Scientist: The target is an SGNH/GDSL hydrolase family protein from Actinomycetes: MIRRAHDHGLQALGATILPFEGDSLGFYTPEREAARQALNRWIRTSGAYDGVVDFDAAVRDPQHPGRLLAAYDSGDGLHPNDAGMAAMAQAFPLKLLRR

The starting binder is a nanobody, numbered sequentially along its chain: QVQLVESGGGLVQAGGSLRLSCAASGRTFRISRMGWFRQAPGKEREIVGAILWMDEDTYYADSVRGRVTISRDYAQNTVYLQMNSLKPEDTAVYYCAAEVPKFLRKKPREDDFDYWGQGTQVTVSS

Co-folded model of the target and the binder:
């Protein structure tokens, strides 16, 4: 994906993976959270992307970073509600659109 | 909405060390990344480094890599710049800056930062 975007002269944007502790589907484990954090660190810092939309930071609970902020949780610990989706949309700064 | 105050600047001999502090106040929950910038006389302001507020991942400019460390104390809303092996060319006004949007450019740019401190002078004597 990233190499193909650069081959066609497109800017590569990454996005971080949202937290899912307490998800109703039971996918969370401490090992999967560690993997998510490691992948998010790589997404943020590897230099593979021209910019990163940090959705994780936009919707996570600052006091419990493995969880969605309660106000943004649709109720299943996994999907953001309307307020969470708005917060994710606001992660995209207007100054990026001006180039 | 966010106020930043730098401290810890001063005169230091070449080869010495200095730690700068930046205290953030106001709506600090909005901060995504904190940055340190510097401006030497007659030069453009340049990034020194940056730190993610929550995740603590850091970026350092090539000119200072290996000589500086950025850290933060989340509970005190404070970010630090530890500078070692200082050289006369490190003489500058050092600025703390805060970035609010949750978008991270590969190399942080000055115009990505929304709030700025007044600056603190660092002078490195030869």
């Amino acid at each position: 994906m990233i190499r193909r975007a650069h081959d066609h002269g497109l800017q590569a944007l990454g996005a971080t993976i949202l937290p899912f502790e307490g998800d109703s589907l039971g996918f969370y484990t401490p090992e999967r959270e560690a993997a998510r954090q490691a992948l998010n660190r790589w997404i943020r810092t590897s230099g593979a992307y021209d910019g990163v939309v940090d959705f994780d930071a936009a919707v996570r609970d600052p006091q419990h970073p493995g969880r969605l902020l309660a106000a943004y949780d649709s109720g299943d610990g996994l999907h953001p509600n309307d307020a969470g989706m708005a917060a994710m949309a606001q992660a995209f700064p207007l100054k990026l659109l001006r180039r | 909405q966010v106020q930043l105050v730098e401290s810890g600047g001063g005169l230091v001999q070449a080869g010495g060390s200095l730690r700068l502090s930046c205290a953030a106040s106001g709506r600090t929950f909005r901060i995504s990344r904190m940055g340190w910038f510097r401006q030497a006389p007659g030069k453009e302001r340049e990034i020194v480094g940056a730190i993610l507020w929550m995740d603590e991942d850091t970026y350092y400019a090539d000119s200072v890599r290996g000589r500086v460390t950025i850290s933060r104390d989340y509970a005190q809303n404070t970010v630090y710049l530890q500078m070692n092996s200082l050289k006369p060319e490190d003489t500058a006004v050092y600025y703390c800056a805060a970035e609010v949007p949750k978008f991270l450019r590969k190399k942080p740019r000055e115009d990505d930062f929304d709030y700025w401190g007044q600056g603190t002078q660092v002078t490195v004597s030869s």

Colleague: All the structures and outcomes we discuss are model predictions, not experimental measurements.

Scientist: The first candidate makes M54E and D55E in CDR2. Binder Met54 rests against target Arg60, and binder Asp55 forms a salt bridge with target Arg44. What happens?

Colleague: The calculation strongly favors the pair, so both carry forward. Binder Glu55 keeps the salt bridge, lies against target Arg41 and Thr45, and adds a backbone hydrogen bond with Arg41. Binder Glu54 only grazes target Arg41 and Arg60. In CDR3, Pro101 now meets target Ala57, while binder Lys102 loses some packing. Longer reach and extra negative charge probably suit this arginine-rich patch, though neither mutation can take the credit alone.

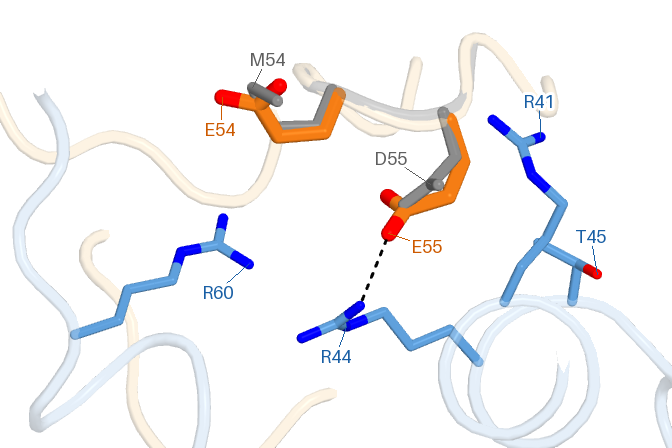
M54E and D55E near target Arg41, Arg44, Thr45 and Arg60, with the old binder laid onto the new pose, old side chains gray, new ones orange and target residues blue. These views use one predicted model apiece and draw its polar contacts as dashes; the description keeps to bonds found in a majority of the models.

Scientist: What about L104F in CDR3? The leucine's backbone hydrogen-bonds to that of target Val52.

Colleague: It is predicted to weaken binding relative to the best design so far, so leucine stays. The phenylalanine keeps the backbone bond and touches target Arg44, Val52 and Asp54. Those contacts don't explain the loss, although a rigid ring may fit less comfortably here.

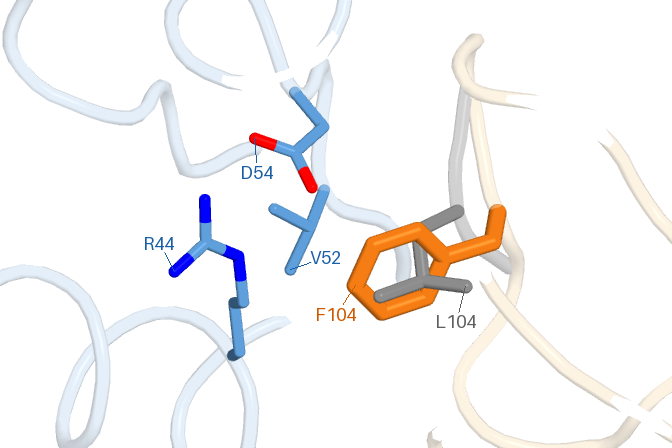
L104F beside target Arg44, Val52 and Asp54.

Scientist: Next come L52F in CDR2 and K106V in CDR3. Binder Leu52 just brushes target Arg44 and Thr45. Binder Lys106 lies against target Gly47 and Asp50 and hydrogen-bonds to both backbones.

Colleague: This candidate is strongly disfavored by the calculation and is dropped. It has no reliable modelled placement, so there are no new contacts to read. Valine may be too short and nonpolar to replace lysine against that target loop, but the larger ring at binder position 52 could also be responsible.

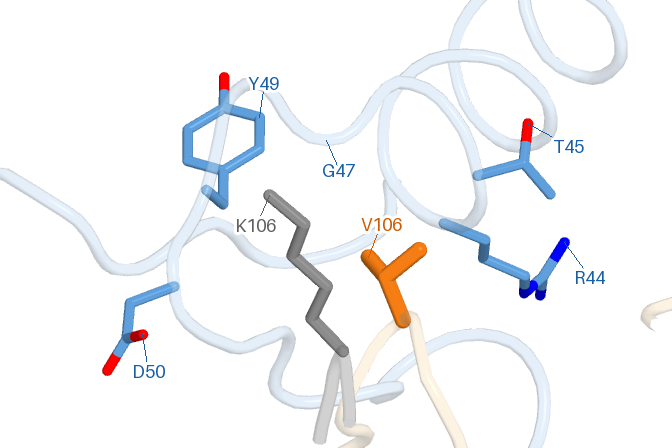
K106V with target Arg44, Thr45, Gly47, Tyr49 and Asp50.

Scientist: How does P101W fare? That CDR3 proline sits against Ala57 in a target helix.

Colleague: The calculation disfavors it, and it isn't kept. The tryptophan contacts target Lys95 instead. Binder Lys102 regains target Ala57 and Ala58, and binder Asp57 forms a salt bridge with target Arg41. These gains don't account for the outcome; perhaps the loop accommodates so much bulk poorly.

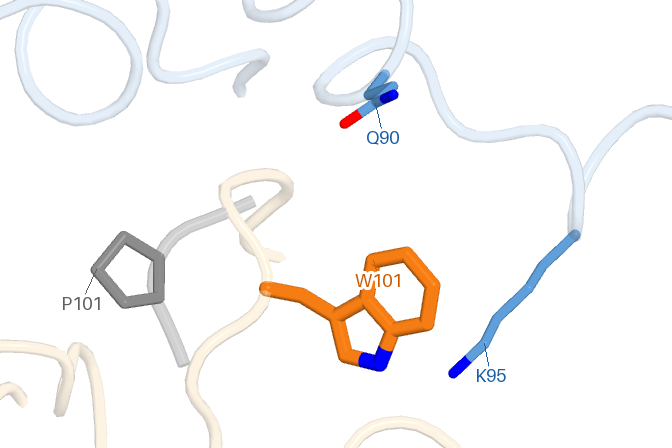
P101W near target Gln90 and Lys95, with the old binder overlaid on the new pose.

Scientist: Suppose we combine E54Y and F103Y. Binder Glu54 has only glancing contact with target Arg41 and Arg60. Phe103, in CDR3, nestles among target Leu13, Gly51, Val52, Val53, Pro93 and Leu96.

Colleague: Together they are predicted to weaken binding, so neither is retained. Binder Tyr54 meets target Arg60 and Pro65. Binder Tyr103 keeps the same neighbors and adds a backbone hydrogen bond with target Ala91. New salt bridges form in CDR2, but its Glu55 loses packing against target Arg41 and Thr45 and approaches the like-charged target Asp56. Binder Lys102 also loses its backbone bond to target Asp54. The cost may lie in that rearrangement or in putting a hydroxyl into a greasy pocket.

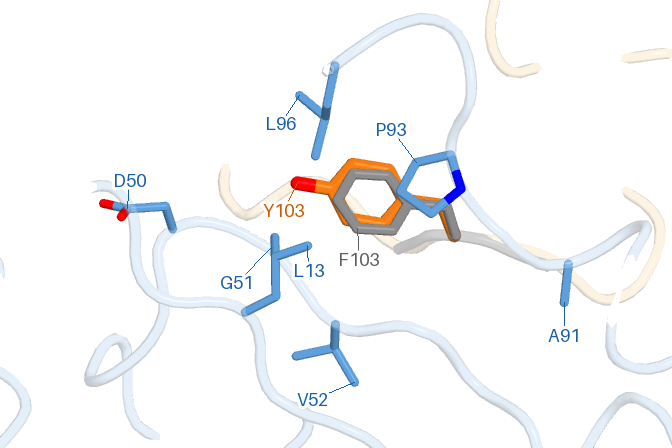
F103Y among target Leu13, Gly51, Val52, Ala91, Pro93 and Leu96.

Scientist: And F103V with R105K? Binder Phe103 occupies that pocket, while nearby Arg105 in CDR3 hardly reaches target Asp50 and Gly51.

Colleague: Binding is predicted to weaken greatly, and the pair is discarded. The model cannot place this binder with confidence. Valine plausibly leaves much of the pocket empty, though its effect can't be separated from the lysine's.

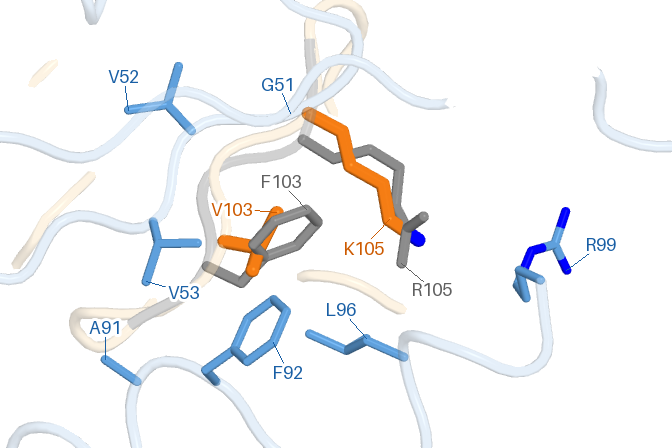
F103V and R105K with target Gly51, Val52, Val53, Ala91, Phe92, Leu96 and Arg99.

Scientist: What does P101S do? It replaces the binder proline that touches target Ala57.

Colleague: It is favored by the calculation and joins the best design so far. The serine makes no lasting target contact, but binder Lys102 settles against target Ala57 and Ala58, and binder Glu55 against target Arg44. Tryptophan restores the same Lys102 contacts, so they can't be the whole explanation. A small, flexible residue may let the loop settle without adding bulk.

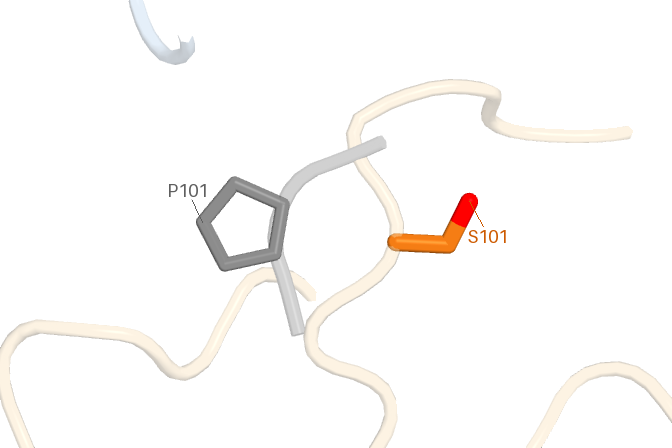
P101S, with the old binder overlaid on the new pose and no target residue close enough to draw.

Scientist: Consider F103N with K106I. Binder Phe103 fills the hydrophobic pocket, and binder Lys106 hydrogen-bonds to target Gly47 and Asp50.

Colleague: The calculation strongly disfavors this candidate, so we set it aside. No dependable pose emerges. A small polar amide seems poorly suited to the pocket, and isoleucine has no side-chain hydrogen-bond donor to offer the target loop. Either or both could matter.

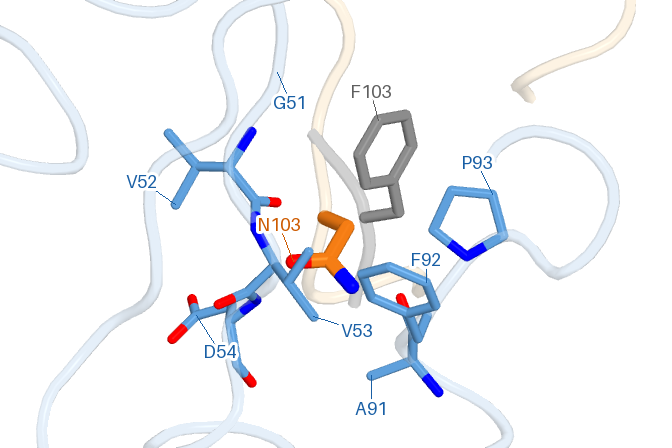
F103N laid onto the earlier design's pose, near target Gly51, Val52, Val53, Ala91, Phe92 and Pro93.

Scientist: What about F103I alone? It keeps a hydrophobic side chain where the ring contacts target Leu13, Val53, Leu96 and their neighbors.

Colleague: It is predicted to weaken binding sharply, and phenylalanine stays. The binder's placement is again uncertain. Since this is a single mutation, it suggests that hydrophobicity is insufficient and that the pocket needs the ring's size or flat shape.

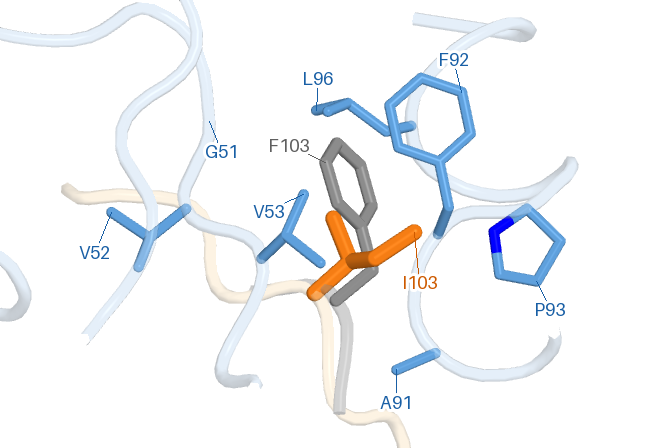
F103I among target Gly51, Val52, Val53, Ala91, Phe92, Pro93 and Leu96.

Scientist: Now take E54V and F103L. In the best design so far, binder Glu54 forms a salt bridge with target Arg60, and binder Phe103 sits in its pocket.

Colleague: The pair is heavily disfavored by the calculation and isn't adopted. Without a trustworthy pose, I can only infer the cause: valine cannot make the salt bridge, and leucine lacks the aromatic face.

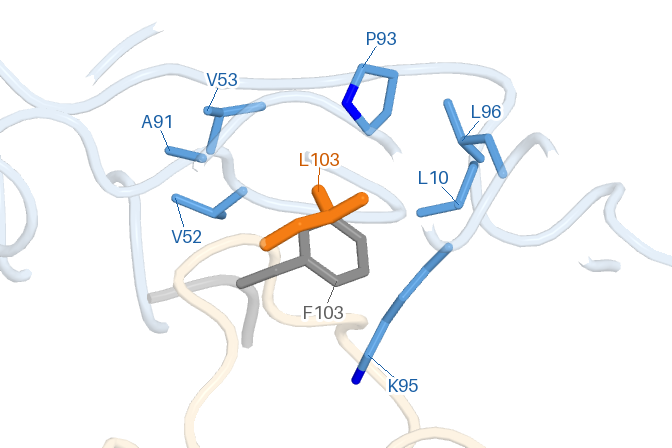
F103L with target Leu10, Val52, Val53, Ala91, Pro93, Lys95 and Leu96.

Scientist: And if F103L comes with E55D? Besides the pocket ring, that changes the binder glutamate that contacts target Arg41, Arg44 and Thr45.

Colleague: This too is predicted to weaken binding greatly, so both are left behind. The model finds no convincing arrangement. Aspartate keeps the charge with less reach, but the shared pocket mutation could be enough to explain the loss.

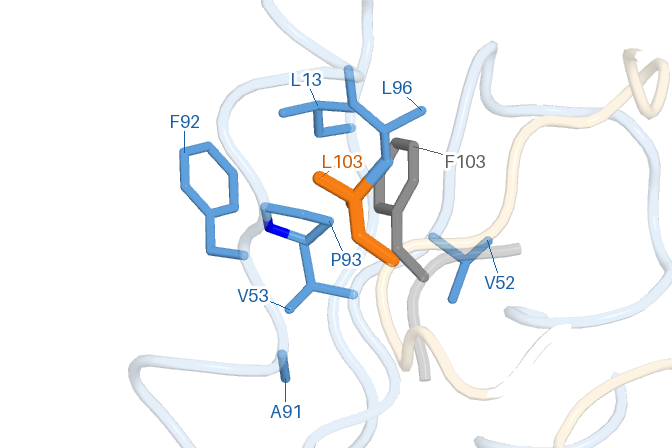
F103L near target Leu13, Val52, Val53, Ala91, Phe92, Pro93 and Leu96.

Scientist: Then what does F103L do by itself, replacing the ring between the target's strand residues and its Pro93 and Leu96?

Colleague: The calculation strongly disfavors it, and the best design so far stands. No reliable complex is predicted. Leucine alone is enough for a large loss, probably because it fills the pocket poorly. The two preceding candidates therefore say little about E54V or E55D.

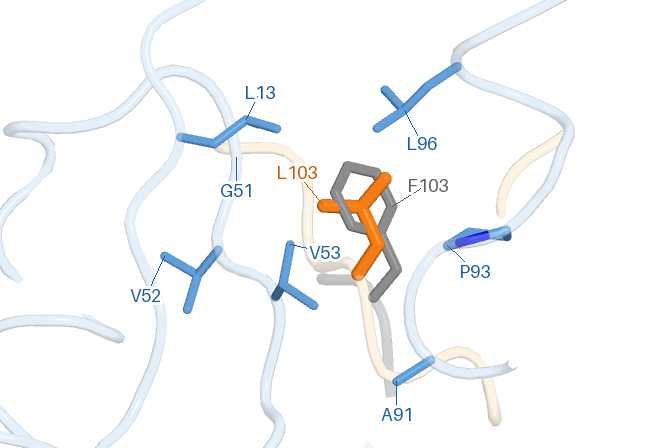
F103L surrounded by target Leu13, Gly51, Val52, Val53, Ala91, Pro93 and Leu96.

Scientist: Another candidate has D57E in CDR2 and E99L in CDR3. Binder Asp57 touches target Thr45, and binder Glu99 has no consistent target contact.

Colleague: These are predicted to strengthen binding, and both carry forward. Binder Glu57 still touches target Thr45, and binder Leu99 makes no stable contact either. Elsewhere, binder Leu104 gains packing against target Arg44 as binder Glu55 loses it, and binder Asp111 forms a salt bridge with target Lys95. The benefit may be indirect, through how CDR3 sits, and can't be assigned to either mutation.

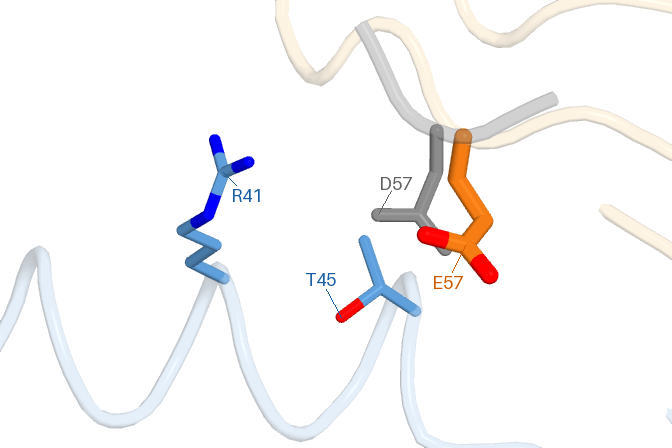
D57E beside target Arg41 and Thr45.

Scientist: What if E54M and E55D restore the starting residues there? Binder Glu54 pairs with target Arg60. Binder Glu55 pairs with target Arg44, lies against target Arg41 and Thr45, and has a backbone hydrogen bond with Arg41.

Colleague: The reversal is strongly disfavored by the calculation, so the glutamates remain. Binder Met54 only skims target Arg60. Binder Asp55 keeps the backbone bond and forms salt bridges with target Arg41 and Arg44, but loses the packing. Phe29 in CDR1 also loses contact with target Pro62. This agrees with the first candidate, and suggests that the new salt bridge doesn't make up for the glutamate pair's charge and reach.

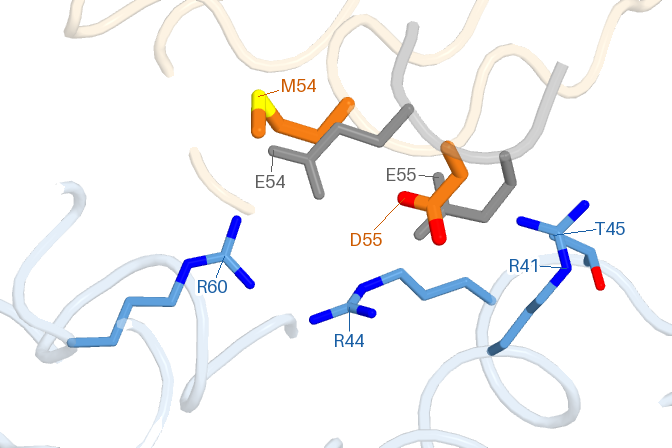
E54M and E55D with target Arg41, Arg44, Thr45 and Arg60.

Scientist: How about L52F with F103A? Binder Leu52 now leans on target Arg44, and binder Phe103 has its usual pocket contacts.

Colleague: They are predicted to weaken binding by a wide margin and aren't kept. The pose is too uncertain to interpret. Alanine would leave the pocket nearly empty, which fits the other replacements there. L52F's own effect is unresolved, since both candidates containing it also alter CDR3.

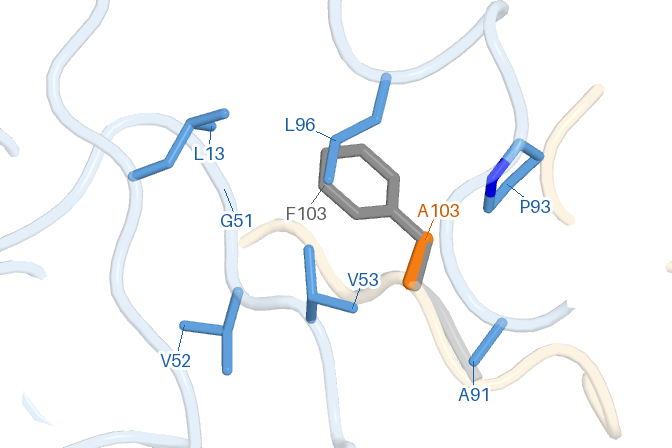
F103A among target Leu13, Gly51, Val52, Val53, Ala91, Pro93 and Leu96.

Scientist: What of R105L and D111N in CDR3? Binder Arg105 sits near the like-charged target Lys95, while binder Asp111 forms a salt bridge with that lysine.

Colleague: The calculation strongly disfavors the combination, so it is dropped. Binder Leu105 reaches target Leu10, but binder Asn111 has no persistent contact, and binder Lys102 loses packing against target Asp54. Losing the salt bridge may outweigh any relief from repulsion, though the arginine could have a role of its own.

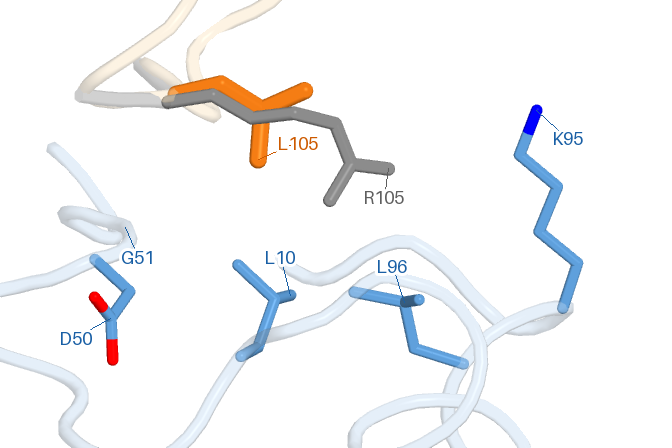
R105L near target Leu10, Asp50, Gly51, Lys95 and Leu96.

Scientist: Which design is best overall?

Colleague: The one carrying M54E, D55E, D57E, E99L and P101S. The calculation strongly favors it over the start, and its interface is predicted with confidence. Its sequence is: QVQLVESGGGLVQAGGSLRLSCAASGRTFRISRMGWFRQAPGKEREIVGAILWEEEETYYADSVRGRVTISRDYAQNTVYLQMNSLKPEDTAVYYCAALVSKFLRKKPREDDFDYWGQGTQVTVSS

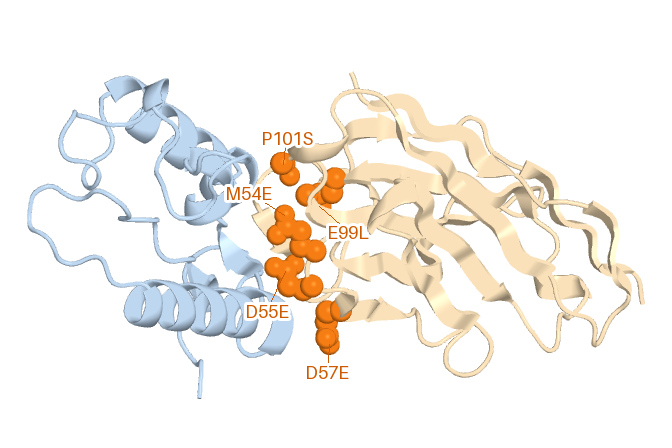
The whole final complex, with the target pale blue, the binder pale orange and side chains that differ from the start as orange spheres.

Scientist: So what does this target want from a binder?

Colleague: Above all, the predictions favor phenylalanine at binder position 103, in the pocket lined by target Leu13, Gly51, Val52, Val53, Pro93 and Leu96. Around it, binder Lys102, Leu104 and Lys106 make backbone hydrogen bonds with target Asp54, Val52 and Asp50, respectively.

They also favor acidic side chains facing the target's basic ones: binder Glu54 and Glu55 together against target Arg60, Arg44 and Arg41, and probably binder Asp111 against target Lys95. Serine is preferred at binder position 101, while binder Glu57 and Leu99 are supported only as a pair.

In the binder, the predictions argue against aliphatic or small polar residues at 103, bulky rings at 101 or 104, and giving up the glutamate pair at 54 and 55. Extra contacts alone don't reliably improve predicted binding.